Mutating a nanobody against a Rhodoferax phosphate ABC transporter substrate-binding protein

The target is the phosphate ABC transporter substrate-binding protein from Rhodoferax sp.

Target sequence: MTCMSRICIGLLTSLLALGSGHADVFVIASSDAPLQMVDIKDVQSLYMGRRRALKVGGQVQATDLPRNHPLRELFYTQLTGMSVAQVNSYWARLLFSGQSTPPITMADESNMAAYLKRTPSALGYASGPPAPSSGLKVVMVLKSASDATQGNAP

Starting nanobody sequence: QVQLQESGGGLVQAGGSLRLSCAASGSIDNLSLIGWYRQAPGKLRELVAAILSFAGDKYADSVKGRFTISRDNAKNTVYLQMNSLKAEDTAVYYCNAKLSYRNRLYDYWGQGTQVTVSS

Co-folded model of the target and the binder:
Amino acid sequence: MTCMSRICIGLLTSLLALGSGHADVFVIASSDAPLQMVDIKDVQSLYMGRRRALKVGGQVQATDLPRNHPLRELFYTQLTGMSVAQVNSYWARLLFSGQSTPPITMADESNMAAYLKRTPSALGYASGPPAPSSGLKVVMVLKSASDATQGNAP
Amino acid sequence: QVQLQESGGGLVQAGGSLRLSCAASGSIDNLSLIGWYRQAPGKLRELVAAILSFAGDKYADSVKGRFTISRDNAKNTVYLQMNSLKAEDTAVYYCNAKLSYRNRLYDYWGQGTQVTVSS
């Protein structure tokens, strides 16, 4: 019992370093959305402009956060494995050629959540699960790299 | 329903500078892209510079370091500052805006303004 009390100072220092924040990303939609389950390939295809619709749920409007938002960076890293710079270059190429249109940018997470609640055909993401009666539901979770002991992203 | 009007073109000596303006008749706040393309005689229209909502400023390699794009949202105007102009910059310059709305891309073009760089 005696040796464990001396390491408290060292452990507290290490624990303070763990507060960097790298949580899962929650792919969300309106509770009224016909979407029930989506897999990562469906979400990738929607957010990278390869598809505009799902077999179930029909047309989907993808939404995004501003270019410098930390959650946007985490979202695309977990979704695609691409850096934000790579994603932005991909979309610039498609937009300049007129081949596809990027997701609609919301001002922040609150604005995205509000848009999703009133738009059952829209898809977005959040830093945490929405409240149970918020009018939003989670349709997929993108696992952070720090959860690797449970395997890869679902 | 965005209308775009370019101005500021003209004749300039190589090494000189010009500033192009593009005035929009509607709000430019929600555009996915606003910027400049150019077309020289006998060539295809090509990107010069653009402001992208998701990526910031983008430049063609041929103009990097010489041209600067900027915007004034209060005036609904986008600018192209062109420095160290070369003969190969001679072209008609077009303002372009692209709006993404409900999975549709709306594409708006100005009438163009001539830039002529004498060697």

Every structure and binding effect here is a computed estimate, presumably reasonable but never measured.

Binder K98, in CDR3, rests against target L95. Does K to P at position 98 hurt binding?

Yes, predicted binding suffers badly, and the starting design remains the parent. The variant cannot be placed reliably on the target. Proline probably sacrifices the L95 contact and distorts the base of CDR3.

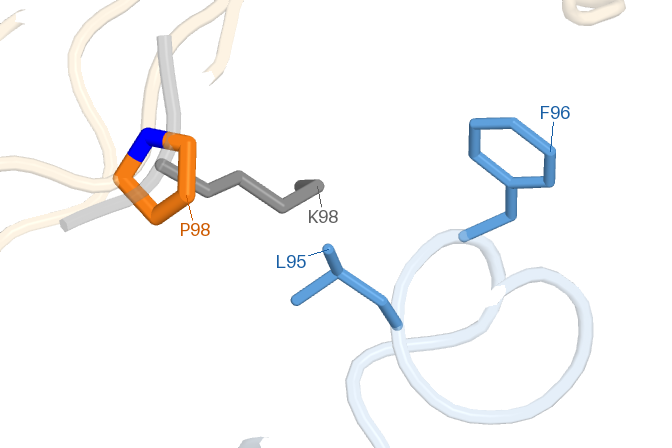
K to P at position 98, overlaid on the parent's pose, with the old side chain gray, the new one orange and target L95 and F96 blue. The close-ups each come from a single predicted structure, whose polar contacts are dashed; the text follows the consensus of the predictions, so the two can differ.

Binder N103 touches target R52 and makes hydrogen bonds with V60 and Q61. Is N to L at position 103 good or bad for binding?

Neither, by prediction, so the parent stays. Leucine lies against target Q59, V60 and Q61 and bonds through its backbone to R52 and Q61, while binder S100 loses its hydrogen bond to target T101. New packing may offset the lost polar contacts.

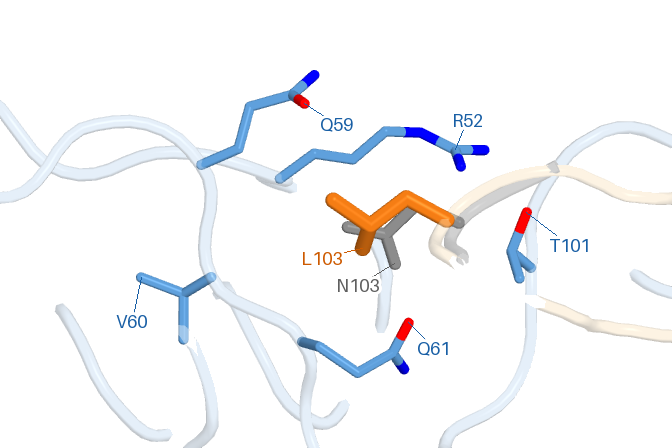
N to L at position 103, with target R52, Q59, V60, Q61 and T101.

Binder S53, in CDR2, only grazes target R67 and T105. Is S to I at position 53 affinity-enhancing, affinity-reducing or affinity-neutral?

It is predicted to be affinity-enhancing, and this variant becomes the parent. Isoleucine settles against T105, probably supplying nonpolar contact that serine is too short to make. That seems to outweigh losing the links from binder S100 to target T101 and binder L105 to target G98.

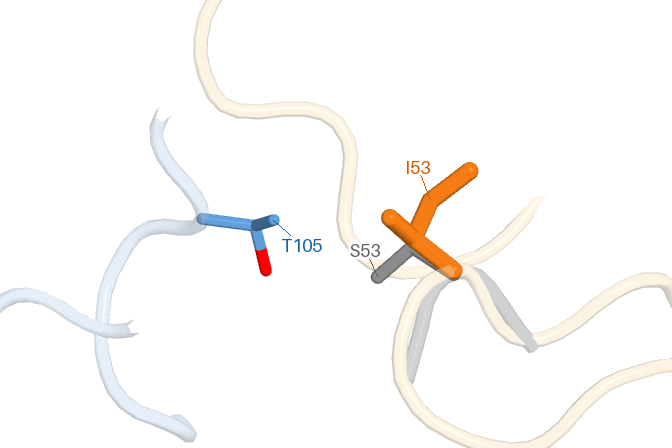
S to I at position 53, with target T105.

Binder L105, in CDR3, sits against target L95 and T101. Would L to R at position 105 weaken binding?

Yes, modelled binding weakens, and leucine stays. Arginine touches target S100 and T101 but leaves L95. Elsewhere, binder S32 gains target P102 and binder A50 loses target F96. A charged side chain is probably a poorer partner for hydrophobic L95.

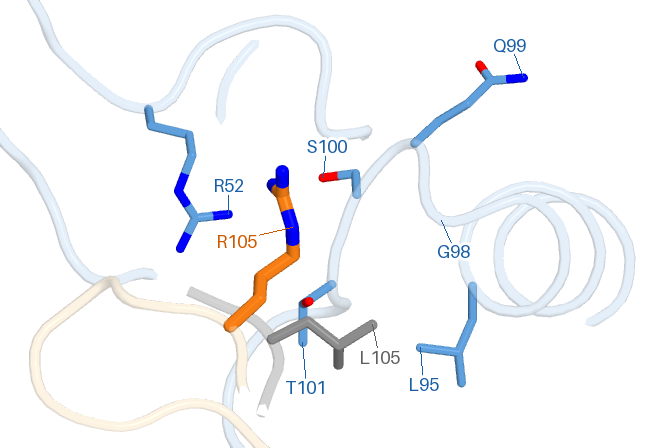
L to R at position 105, with target L95, G98, S100 and T101.

Binder I53 leans on target T105. Good or bad for binding: I to K at position 53?

Neither good nor bad in the prediction, so isoleucine is kept. Lysine also reaches T105, with contacts added between binder S100 and target P102 and between binder N103 and target Q61. Its hydrocarbon stem can apparently stand in for isoleucine.

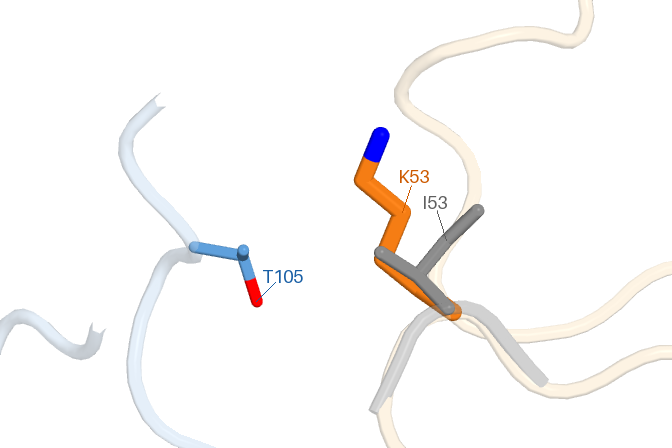
I to K at position 53, with target T105.

With binder I53 still against target T105, does I to Y at position 53 raise affinity, lower it or leave it alone?

It lowers predicted affinity and is dropped. Tyrosine hardly meets T105, and binder F54 loses its packing against target N88. The site seems to suit an aliphatic chain better than a bulky, rigid ring.

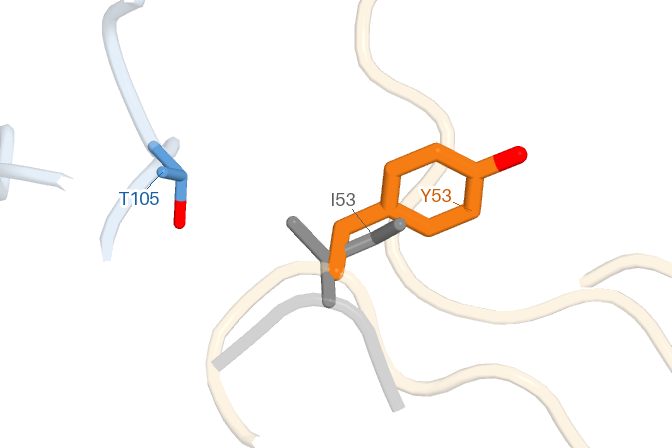
I to Y at position 53, with target T105.

Binder A55, in CDR2, touches target N88. Does A to H at position 55 harm binding?

Yes, the computed loss is large, and alanine stays. No dependable bound arrangement emerges, so the cause is uncertain, but the space beside N88 may be too tight for a ring.

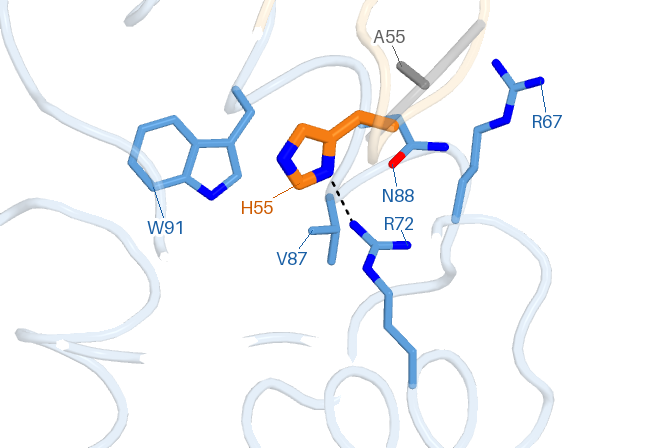
A to H at position 55, with target R67, R72, V87, N88 and W91.

Binder F54 contacts target N88, W91, A92, L95 and P102, and its backbone hydrogen-bonds to N88. Is F to Q at position 54 good or bad for binding?

Good, according to the prediction, and the variant becomes the parent. Glutamine hydrogen-bonds to target R72 and T105 and to the backbone of L65 and R67. It also rests on R72 and keeps the backbone bond to N88, though binder L33 loses target L95. An amide can both donate and accept hydrogen bonds, and satisfying this polar patch seems worth more than the ring's packing.

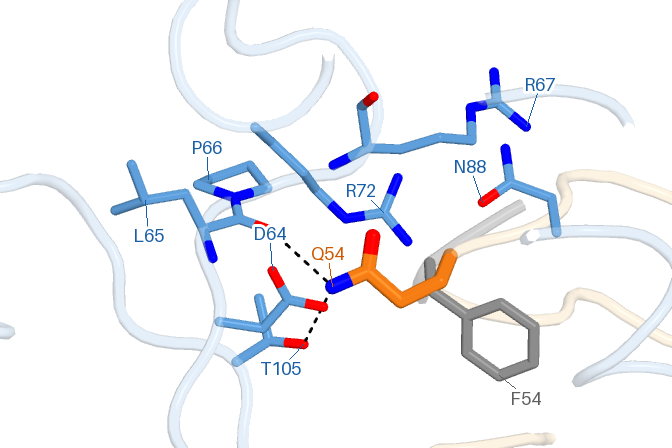
F to Q at position 54, with target L65, R67, R72, N88 and T105.

In this parent, binder N103 touches target R52 and hydrogen-bonds with R52, Q59, V60, Q61 and T101. Is N to L at position 103 now affinity-enhancing, affinity-reducing or affinity-neutral?

It is again modelled as affinity-neutral, and asparagine remains. Leucine lies along target Q59, V60 and Q61 and retains the backbone bond to T101. This stretch appears to accept packing in place of hydrogen bonds.

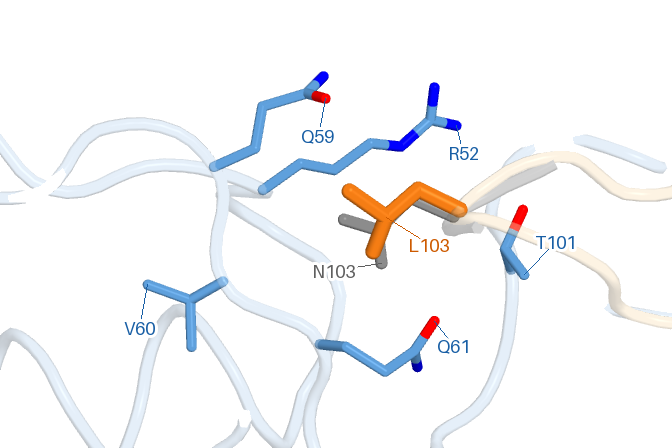
N to L at position 103, with target R52, Q59, V60, Q61 and T101.

Binder L52, in CDR2, nestles against target A92 and F96. Does L to K at position 52 hurt binding?

Yes, predicted binding falls sharply, and the parent stands. The variant has no trustworthy position on the target. Burying a charge against these nonpolar residues is the likely cost.

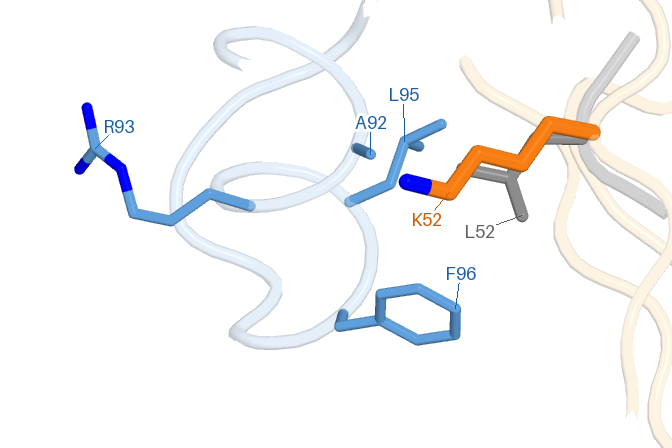
L to K at position 52, overlaid on the parent's pose, with target A92, R93, L95 and F96.

Binder L52 therefore still meets target A92 and F96. Good or bad for binding: L to F at position 52?

Very bad in the prediction, so leucine stays. Again the complex is too uncertain to read contacts from. Since both lysine and phenylalanine fail, the site probably needs leucine's size and shape as well as its hydrophobicity.

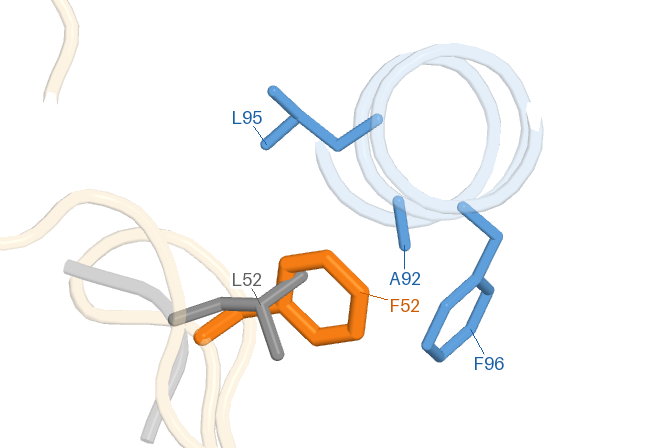
L to F at position 52, with target A92, L95 and F96.

Binder R102, in CDR3, just brushes target Q61. Does R to K at position 102 enhance, reduce or preserve affinity?

Expected affinity is about the same, and arginine is retained. Lysine hydrogen-bonds to Q61 through its backbone, which suggests that the choice between these positive side chains matters little.

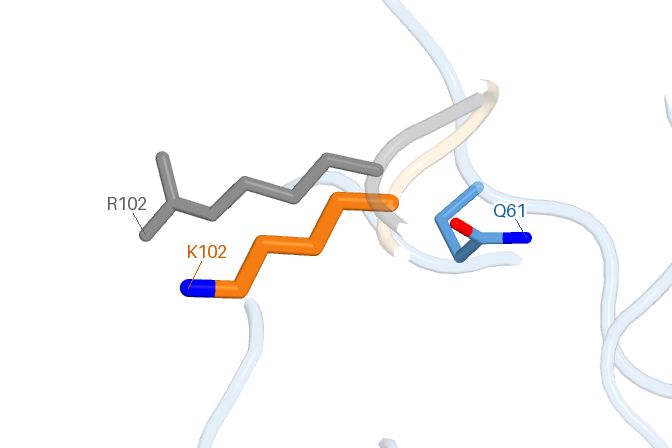
R to K at position 102, with target Q61.

Binder A50, in CDR2, lies against target F96. Would A to V at position 50 damage binding?

Yes, the predicted damage is severe, and alanine is kept. No reliable binding geometry is found. Even valine's modest, branched bulk may crowd the space that F96 occupies.

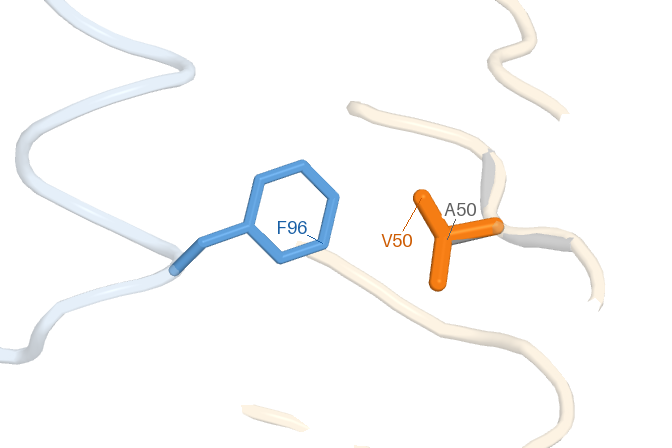
A to V at position 50, overlaid on the parent's pose, with target F96.

Binder N30, in CDR1, touches target I104. Is N to S at position 30 good or bad for binding?

Good, as computed, and this variant becomes the parent. Serine makes no lasting target contact, so its own interactions do not explain the gain. Binder L33 regains target L95, and binder Y37 and S100 hydrogen-bond to the backbone of target F96 and P102, respectively. Binder A50 loses F96, while binder N103 loses its packing with target R52 and its bond to T101. The smaller residue may let the nanobody seat differently.

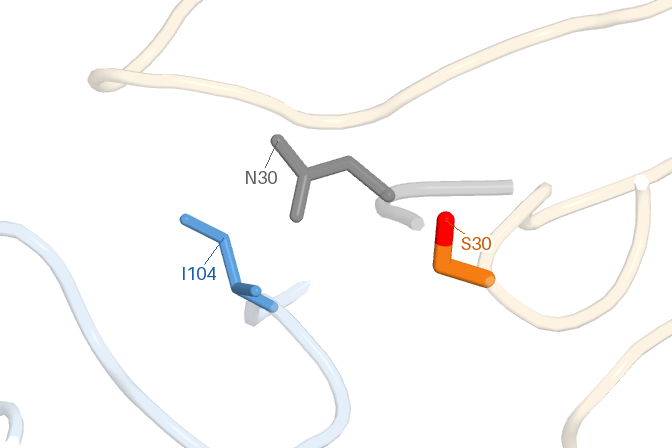
N to S at position 30, with target I104.

Binder G56, in CDR2, has only glancing contact with target R67. Is G to P at position 56 affinity-enhancing, affinity-reducing or affinity-neutral?

It is predicted to be affinity-reducing, and glycine stays. Proline engages R67 no better. Binder A50 recovers target F96, but binder Y37 loses its bond there and binder L105 loses target G98. A stiffer loop may shift the wider interface.

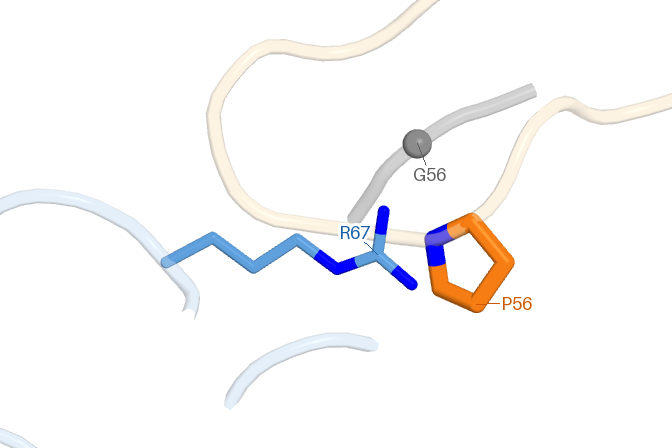
G to P at position 56, with target R67.

Binder S32, in CDR1, rests on target L95. Does S to Q at position 32 hurt binding?

Yes, modelled binding suffers greatly, and serine remains. Glutamine keeps L95, reaches target P102 and hydrogen-bonds to the backbone of P103. However, binder Y37 loses its bond to target F96, and binder I53 and S100 lose their packing with target T105 and P102. The longer side chain probably gains its contacts by displacing others.

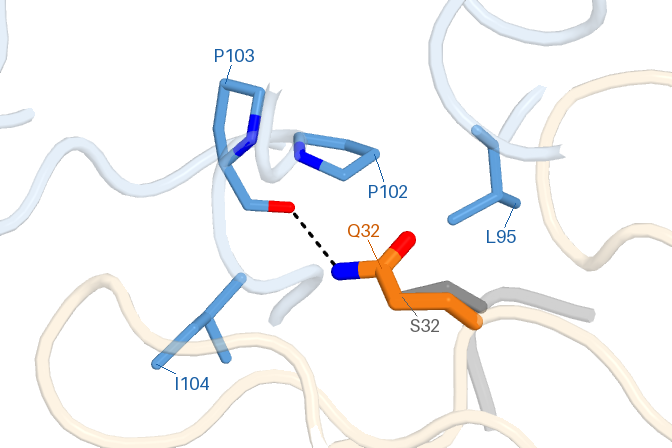
S to Q at position 32, with target L95, P102, P103 and I104.

The best design overall carries N to S at position 30, S to I at position 53 and F to Q at position 54. It is predicted to bind far better than the starting nanobody, with a confidently modelled interface.

Final sequence: QVQLQESGGGLVQAGGSLRLSCAASGSIDSLSLIGWYRQAPGKLRELVAAILIQAGDKYADSVKGRFTISRDNAKNTVYLQMNSLKAEDTAVYYCNAKLSYRNRLYDYWGQGTQVTVSS

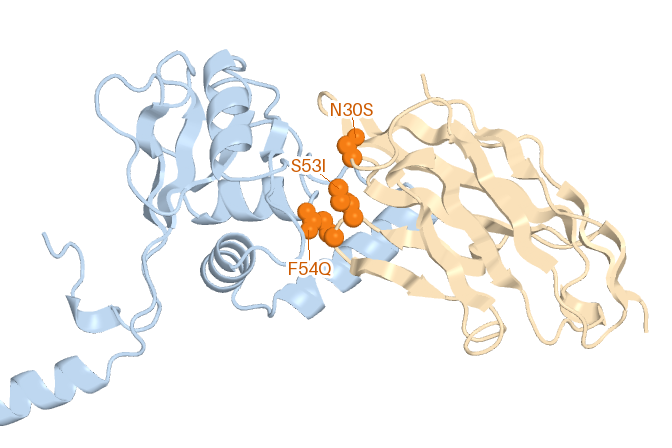
The whole final complex, with the target pale blue, the binder pale orange and the side chains that differ from the start as orange spheres.

The predictions favor a close, largely nonpolar fit around target L95 and F96, supplied by binder S32, L33, L47, L52, K58, K98 and L105, with a hydrogen bond from Y37. They prefer leucine at binder positions 52 and 105, and small residues at 30, 32, 50 and 55. Beside that core, they favor glutamine at 54 for hydrogen bonds to target L65, R67, R72 and T105, and an aliphatic stretch at 53, from isoleucine or lysine, against T105. The edge near target Q61 is more tolerant, accepting arginine or lysine at binder position 102 and asparagine or leucine at 103.

In the binder, the predictions argue against proline at 56 or 98, positive charge at 52 or 105, aromatic rings at 52, 53 or 55, and added bulk at 32 or 50.